The antibody Fv covered a surface of a plasmid stabilization protein from Verrucomicrobiota that combined a helix, short stretches of strand and several loops. Exposed hydrophobic side chains lay there among charged ones, many of them arginines. All structures and effects on binding described here were computed, so they are plausible estimates rather than measurements.

Target sequence: MKPYVFHREADEEFLEALRYYARISPELGGRFYDEMEKLLGDVRKAPLRYRVIRQPVRRHLSEIFPYALFYVDRPEDVWVLAVAHFRRKPLYWTHRLG

Starting design: VH: QVQLQQSGAELVKPGASVKLSCKASGYDITDYMMYWVKQRPGQGLEWIGEIMPLVGLTNFNEKFKSKATLTVDKSSSTAYMQLSSLTSEDSAVYYCTRPGKRDYWGQGTLVTVSA VL: DIQMTQSPASLSVSVGETVTITCRASENINDLLAWYQQKQGKSPQLLVYAADELKDGVPSRFSGSGSGTQYSLKINSLQSEDFGSYYCQHFFELPRTFGGGTKLEIK

Here is the predicted structure of the unmutated complex.
């Protein structure tokens, strides 16, 4: 599978969301973790499959939680820019590109 | 394959309650969300609410929060919606659905509230 | 709550024509909108997910487009099996509001 790298703020978003669901119940936190791992696996297997939101950034949606992965397919890896709640402001992660 | 089988039509009196069922087969009910949807005769779709069967967590359209109760029996893979204090406004077809890119819908349950 | 204003409420069209149905959200919903078809007497079925992703098995004469608050479903070269009702729904936040529907009638 293609390597991956999380932007620091994406990693923080993932941990914050995981903590939120785990406080509701450990089982729900585990389900959220498994879902995010699945989305990441999907992207690593087929980096070009998911919708381009704003070149070069693509979005892969969870069907279970109101979260999406935003990422860039780079030659060497999949760069995860955001783990974003659906209600986040459009393109809020744009500064993470540089 | 994946199927959502709903309970049969109900004829009930005003003020009563009714409990509708939605049996999931062909997948693990705890892996997906489930929505409930109302459709009055000749009218549009209304989202009633949702349940996460894994943990029983529910969210409702505020319009239905005091009307509907959503539950799941994981061992029988069956979701339920109870409608309370029925009025003629509750006469409708009620659907259960598994939303997403591969949606599945129950066949609908007709509830008729008649004095 | 986010209101979904769907237009037109009804349309009479002939087989072979091109149809566009629109859905306007009261707030930006970030393309998190689905289109459903409901044939008379049947359960709804998904046509388009996340504004423009056609469900597998749906004919290519259907397409979705739009962004922000304005979304459209287009049916090119209408077929007799396409008549029925069409609904948009957002899943941006709670509640997951449907549009009011568009009834598509032949002729």

Residues are numbered sequentially along each chain. Initially, the heavy chain lay against target helix residues Glu27, Leu28 and Arg31 and the loop from Glu63 to Phe65. The light chain met target Arg51, Arg59, Leu61 and the loop from Phe86 to Arg88. Each round was compared with the parent, the best design up to that point.

## Round 1: heavy-chain 55

The first mutation put threonine in place of heavy-chain Val55, a CDR-H2 residue resting against target Leu28. In terms of predicted binding, it made the design far inferior to the parent, and it was dropped. The variant could not be placed reliably on the target. Threonine is close to valine in shape but exchanges a methyl for a hydroxyl, which probably suited this hydrophobic contact poorly.

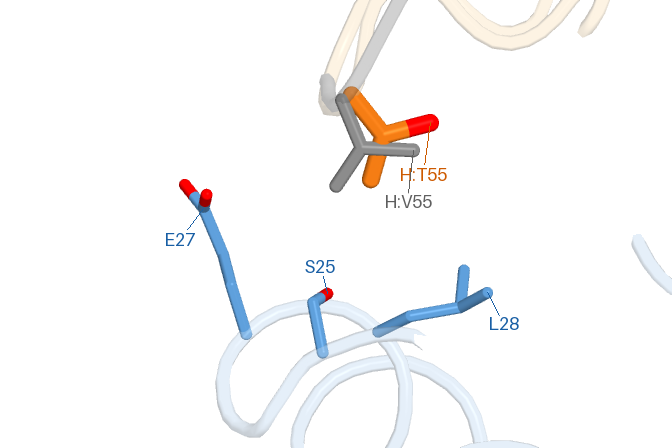
Threonine in place of heavy-chain Val55 near target Ser25, Glu27 and Leu28, with the old side chain gray, the new one orange and target residues blue. The close-ups each come from a single predicted structure, whose polar contacts are dashed; some don't hold up in repeat predictions, and the text doesn't count them.

## Round 2: light-chain 51 and 92

The light chain received valine in place of Ala51 in CDR-L2 and tyrosine in place of Phe92 in CDR-L3. Ala51 had grazed target Arg51, while Phe92 lay against target Phe86 and Arg87. The pair was a winner for predicted binding, and this variant became the parent.

Light-chain Val51 made fuller contact with target Arg51. Tyr92 kept the old ring contacts, reached target Pro90 and hydrogen-bonded to the backbone of Arg87 and Arg88. Light-chain Asn30 lost its bonds to the backbone of that loop. On the heavy chain, Thr30 gained hydrogen bonds to target Arg31, and Asp31 exchanged its backbone bond to that arginine for a salt bridge. Both the larger aliphatic group and the added hydroxyl may have helped, but their effects were not separated.

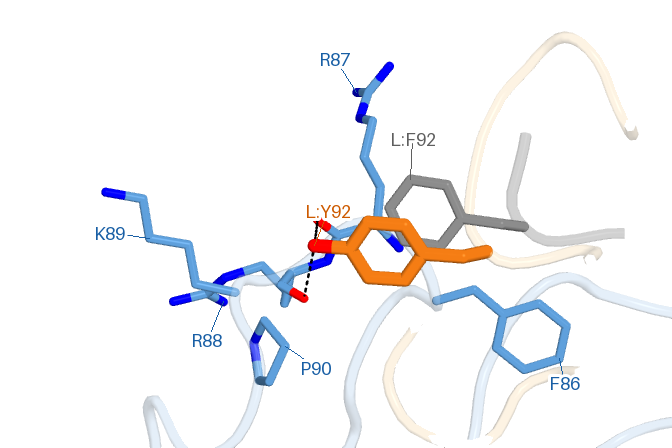
Tyrosine in place of light-chain Phe92, with target residues Phe86 to Pro90.

## Round 3: heavy-chain 102

Serine was tried in place of heavy-chain Arg102, a CDR-H3 residue in marginal contact with target Glu63. With it, the design was expected to bind less avidly, and the parent was retained. The serine also only brushed Glu63. Heavy-chain Lys101 lost its close contact with that glutamate, and heavy-chain Val55 no longer rested on target Ile24. In this setting, the mutation apparently loosened nearby contacts without supplying a new one.

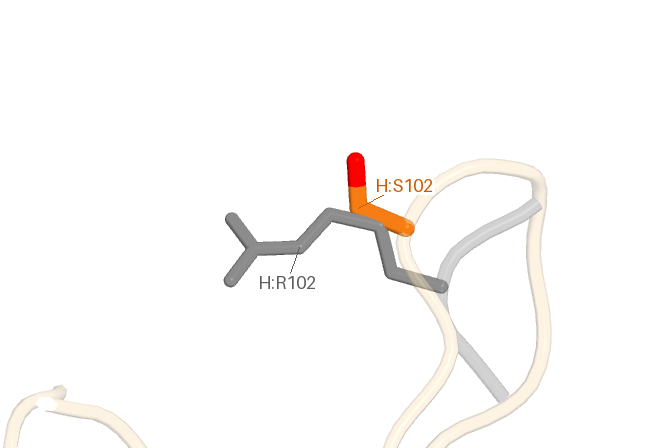
Serine in place of heavy-chain Arg102, with no target residue near enough to be drawn.

## Round 4: heavy-chain 54 and light-chain 31, 52 and 92

This round put phenylalanine in place of heavy-chain Leu54, which touched target Glu27, Leu28 and Arg31. The light chain received valine in place of Asp31, proline in place of Asp52 and isoleucine in place of Tyr92. Both aspartates had formed salt bridges with target Arg51, and Tyr92 had held the loop from Phe86 to Pro90.

The variant's modelled affinity was much lower than the parent's, and it was discarded. No dependable binding arrangement emerged. Removing the acidic partners of target Arg51 along with the tyrosine's ring and hydroxyl was a likely cause, although no single mutation could be blamed.

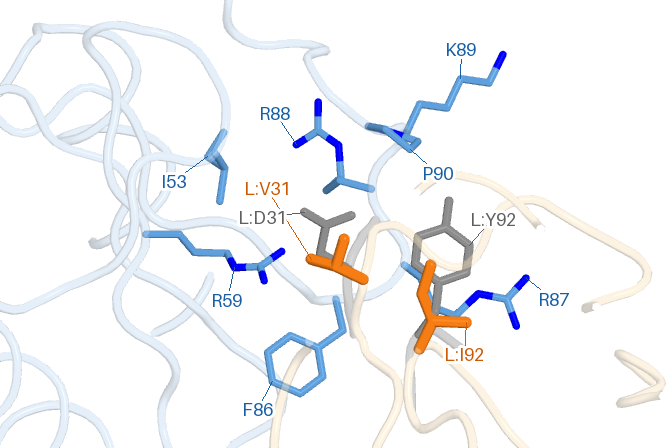
Isoleucine in place of light-chain Tyr92 and valine in place of light-chain Asp31, with target Ile53, Arg59 and Phe86 to Pro90.

## Round 5: light-chain 49, 52, 91 and 92

The light chain received histidine in place of Tyr49, asparagine in place of Asp52, tyrosine in place of Phe91 and histidine in place of Tyr92. Framework Tyr49 had touched target Leu61, and Phe91 had touched Leu61 and Phe86. Asp52 had paired with target Arg51, and Tyr92 had lain along the Phe86 loop.

For binding, the set was predicted to leave the design far inferior to the parent, which was kept. The variant's position on the target was uncertain. More polar rings around target Leu61 and Phe86, and a neutral amide facing Arg51, could each have contributed.

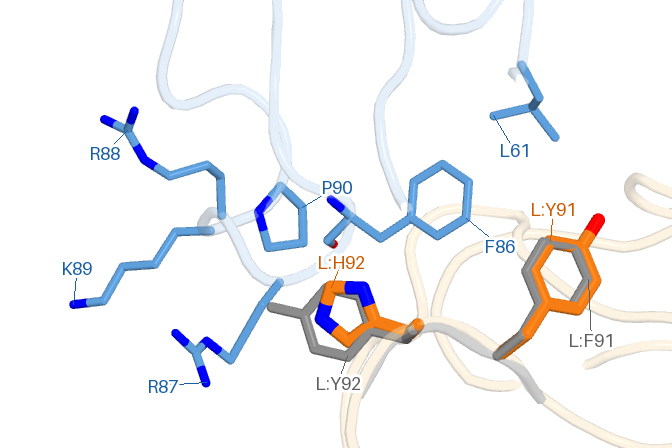
Histidine in place of light-chain Tyr92 and tyrosine in place of light-chain Phe91, overlaid on the parent's pose with target Leu61 and Phe86 to Pro90.

## Round 6: heavy-chain 100 and light-chain 92

Tyrosine in place of heavy-chain Gly100 was combined with aspartate in place of light-chain Tyr92. The glycine, in CDR-H3, had only skimmed target Glu63, whereas Tyr92 had contacted target Phe86, Arg87 and Pro90. The combination was a heavy loser in the prediction and was not kept. It yielded no trustworthy complex. Despite the nearby arginines, aspartate presumably could not replace an aromatic surface, and a bulky residue at the glycine position may also have distorted CDR-H3.

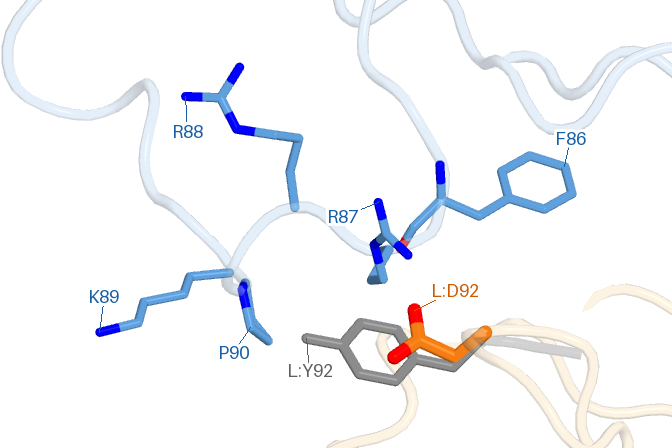
Aspartate in place of light-chain Tyr92, overlaid on the parent's pose with target Phe86 to Pro90.

## Round 7: heavy-chain 30, 32 and 100 and light-chain 32

The heavy chain received serine in place of Thr30, glutamate in place of Tyr32 and serine in place of Gly100. These residues had, respectively, hydrogen-bonded to target Arg31, rested on Ile64 and grazed Glu63. Proline was also put in place of light-chain Leu32, which lay against target Arg59, Leu61 and Phe86.

The resulting design was expected to bind far less avidly and was set aside. Its placement could not be resolved. A charge beside target Ile64 and a backbone-restricting proline in CDR-L1 were plausible causes, though neither was tested alone.

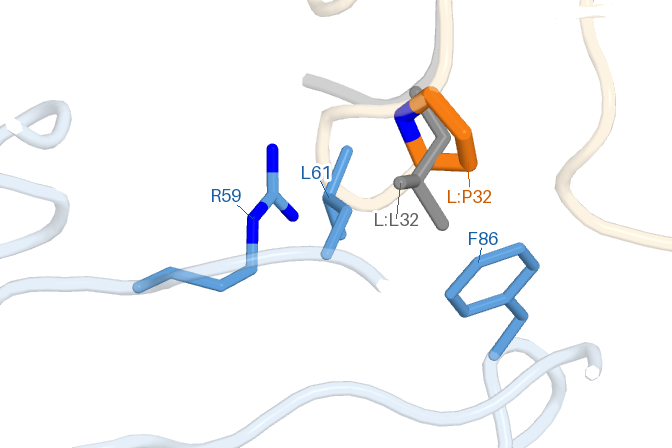
Proline in place of light-chain Leu32, overlaid on the parent's pose with target Arg59, Leu61 and Phe86.

## Round 8: heavy-chain 101

Asparagine was put in place of heavy-chain Lys101, a CDR-H3 residue that lay against target Glu63 and hydrogen-bonded to it through its own backbone. Computed affinity fell far below the parent's, and the mutation was rejected.

The asparagine kept only slight contact with Glu63. In the light chain, Asn28 lost contact with target Pro90, Leu32 lost contact with Arg59, and Tyr92 lost its bond to the Arg87 backbone. A long, positive side chain near the glutamate may therefore have helped to seat the whole Fv.

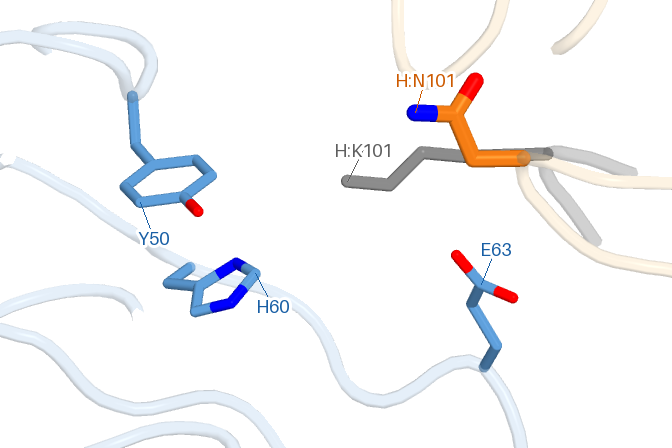
Asparagine in place of heavy-chain Lys101, with target Tyr50, His60 and Glu63.

## Round 9: heavy-chain 101

The same contact with target Glu63 was tested with arginine in place of heavy-chain Lys101. In predicted binding, this design was about on par with the parent, so lysine stayed.

Arginine preserved the contacts with Glu63, added a salt bridge to it and hydrogen-bonded to the target Leu61 backbone. Heavy-chain Met33 gained contact with target Ile64. However, heavy-chain Thr30 lost its bonds to target Arg31, and heavy-chain Asp31 reverted from a salt bridge to a backbone bond. Gains and losses may have cancelled, and either long basic residue seemed acceptable here.

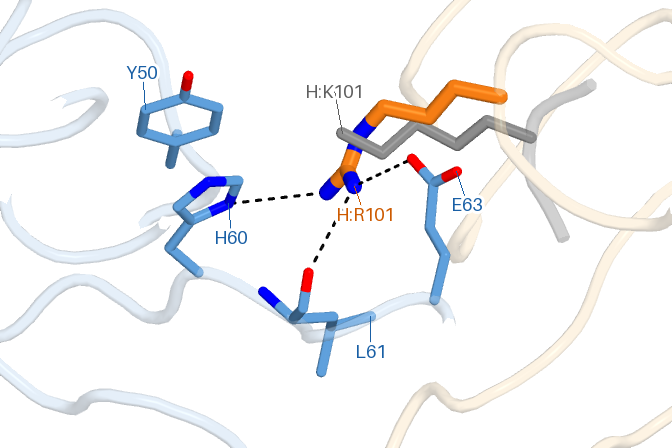
Arginine in place of heavy-chain Lys101, with target Tyr50, His60, Leu61 and Glu63.

## Round 10: light-chain 96

Tyrosine was introduced in place of light-chain Arg96, a CDR-L3 residue with no consistent target contact. It was a winner for modelled binding and was carried into the new parent. The tyrosine made no consistent contact either, and light-chain Glu93 lost its close contact with target Arg87, so the contacts did not explain the gain. Reduced positive charge opposite an arginine-rich surface, or better support for the loops, might have been responsible.

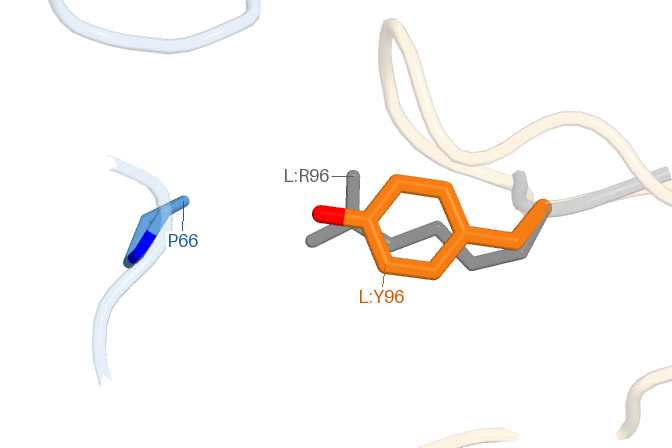
Tyrosine in place of light-chain Arg96, with target Pro66.

## Round 11: light-chain 52

This round put arginine in place of light-chain Asp52, the CDR-L2 residue that lay against target Arg51 and formed a salt bridge with it. The design was predicted to bind far less avidly, and the parent stood. No credible docked structure was obtained. The reversal presumably turned attraction into repulsion, and as a lone mutation it gave the clearest evidence that this site favored an acid.

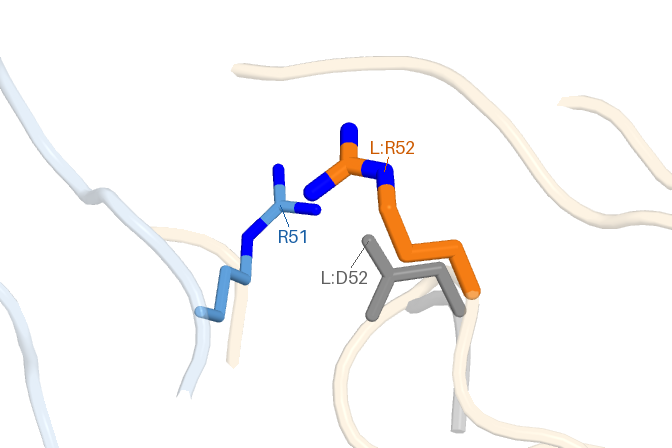
Arginine in place of light-chain Asp52, overlaid on the parent's pose with target Arg51.

## Round 12: heavy-chain 99 and light-chain 92

Alanine in place of heavy-chain Pro99 was paired with valine in place of light-chain Tyr92. The CDR-H3 proline had scarcely reached target Glu63. The tyrosine had touched target Phe86 and Arg87 and bonded to the backbone of Arg87 and Arg88.

Predicted affinity was much lower than the parent's, and both mutations were dropped. The binding geometry was left undetermined. Valine lacked the reach and hydroxyl of tyrosine, but loss of the proline's rigidity could also have mattered.

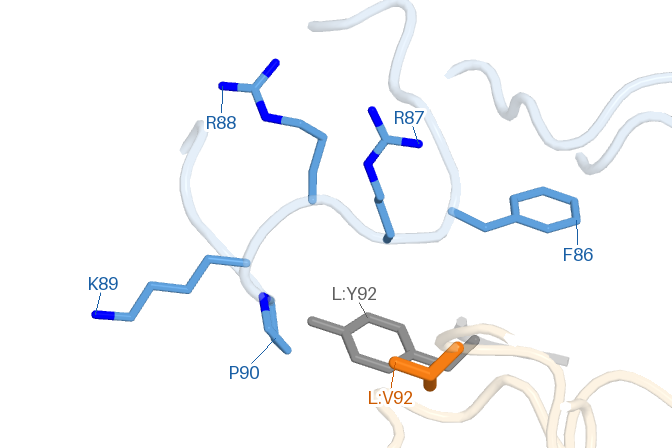
Valine in place of light-chain Tyr92, overlaid on the parent's pose with target Phe86 to Pro90.

## Round 13: heavy-chain 55 and 99 and light-chain 32 and 91

The heavy chain received tryptophan in place of Val55, which rested on target Ile24 and Leu28, and histidine in place of Pro99, at the edge of target Glu63. The light chain received isoleucine in place of Leu32 and glutamine in place of Phe91, both of which had touched target Leu61 and Phe86.

These mutations together made the design far inferior to the parent in computed binding, and none was kept. The variant had no well-defined position on the target. Tryptophan may have crowded the helix, and glutamine put a polar group at a hydrophobic patch, but individual effects remained unknown.

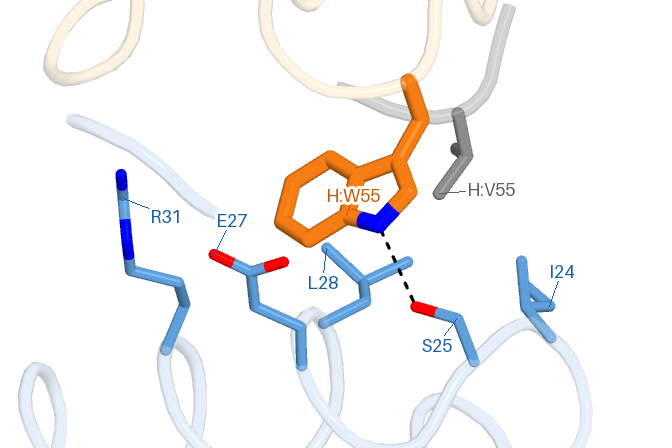
Tryptophan in place of heavy-chain Val55, with target Ile24, Ser25, Glu27, Leu28 and Arg31.

## Round 14: light-chain 30 and 49

The light chain received isoleucine in place of Asn30 and proline in place of Tyr49. Asn30, in CDR-L1, had touched target Pro90 and bonded through its backbone to Arg59, while Tyr49 had lain against target Leu61. The pair was a heavy loser for predicted binding and was discarded. No reliable complex was modelled. Proline may have disturbed the framework leading into CDR-L2, and the branched isoleucine may have shifted CDR-L1.

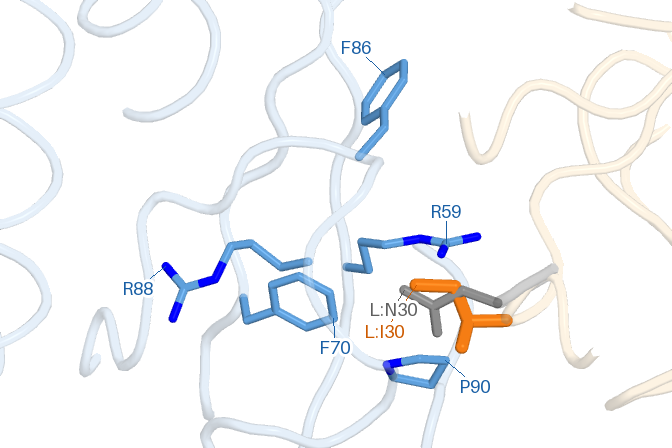
Isoleucine in place of light-chain Asn30, overlaid on the parent's pose with target Arg59, Phe70, Phe86, Arg88 and Pro90.

## Round 15: heavy-chain 102 and light-chain 53, 93 and 94

Serine in place of heavy-chain Arg102 was tried again, now with light-chain aspartate in place of Glu53, aspartate in place of Glu93 and isoleucine in place of Leu94. Arg102 had grazed target Glu63, and Glu93 had grazed target Arg87. The other residues had no lasting target contact. The design was expected to bind more avidly than the parent, and all four mutations were kept.

Heavy-chain Ser102 now hydrogen-bonded to target Glu63 through both backbone and side chain, although heavy-chain Lys101 lost its close packing there. Light-chain Asp93 settled against target Arg87, while Asp53 and Ile94 made no steady contact. Because serine had fared worse in round 3, its value apparently depended on the accompanying mutations or on the light-chain Tyr96 acquired since. No single mutation could be credited.

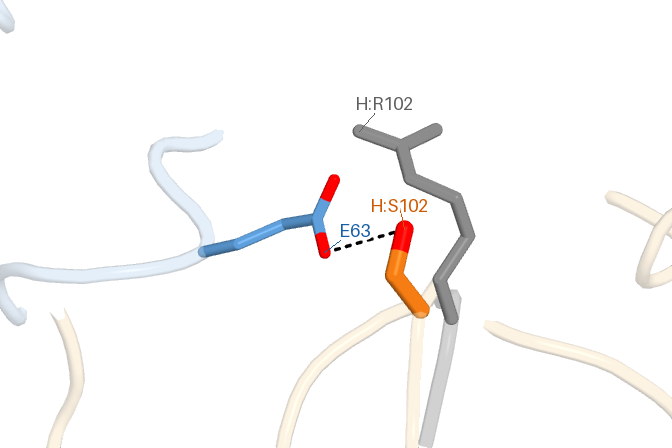
Serine in place of heavy-chain Arg102, with target Glu63.

## The design and its interface

The best design came from round 15. It carried heavy-chain Ser102 and light-chain Val51, Asp53, Tyr92, Asp93, Ile94 and Tyr96. Its predicted binding was far better than that of the starting design, and its interface was modelled with confidence.

Final design: VH: QVQLQQSGAELVKPGASVKLSCKASGYDITDYMMYWVKQRPGQGLEWIGEIMPLVGLTNFNEKFKSKATLTVDKSSSTAYMQLSSLTSEDSAVYYCTRPGKSDYWGQGTLVTVSA VL: DIQMTQSPASLSVSVGETVTITCRASENINDLLAWYQQKQGKSPQLLVYAVDDLKDGVPSRFSGSGSGTQYSLKINSLQSEDFGSYYCQHFYDIPYTFGGGTKLEIK

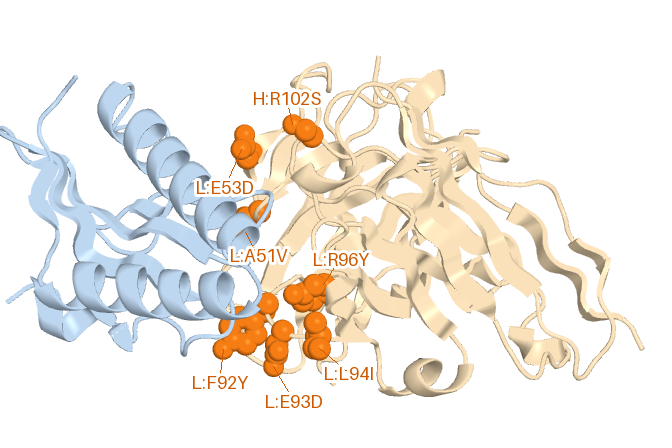
The final complex, with the target pale blue, the binder pale orange and side chains that differ from the start shown as orange spheres.

The predictions favored hydrophobic side chains against the target's hydrophobic patches. Heavy-chain Met52, Leu54 and Val55 covered the area around target Leu28, and heavy-chain Tyr32 met Ile64. Light-chain Leu32, Tyr49 and Phe91 covered target Leu61 and Phe86. At light-chain 92, the favored residue was tyrosine, whose ring lay on the Phe86 loop while its hydroxyl reached the backbone. Every variant with isoleucine, histidine, aspartate or valine there fared much worse, though always alongside other mutations.

Charged sites favored complementary partners. Light-chain Asp31 and Asp52 paired with target Arg51, and heavy-chain Thr30 and Asp31 engaged target Arg31. Near target Glu63, the predictions favored lysine or arginine at heavy-chain 101, although the final lysine also lay close to the like-charged target Arg49. Serine at heavy-chain 102 suited only the later background, and light-chain Tyr96 was favored without steady target contact.

The clearest changes to avoid, on these predictions, were a polar residue at heavy-chain 55, a short neutral one at heavy-chain 101 and a positive charge at light-chain 52. Combinations that introduced prolines at contact positions or replaced several established contacts at once were also disfavored.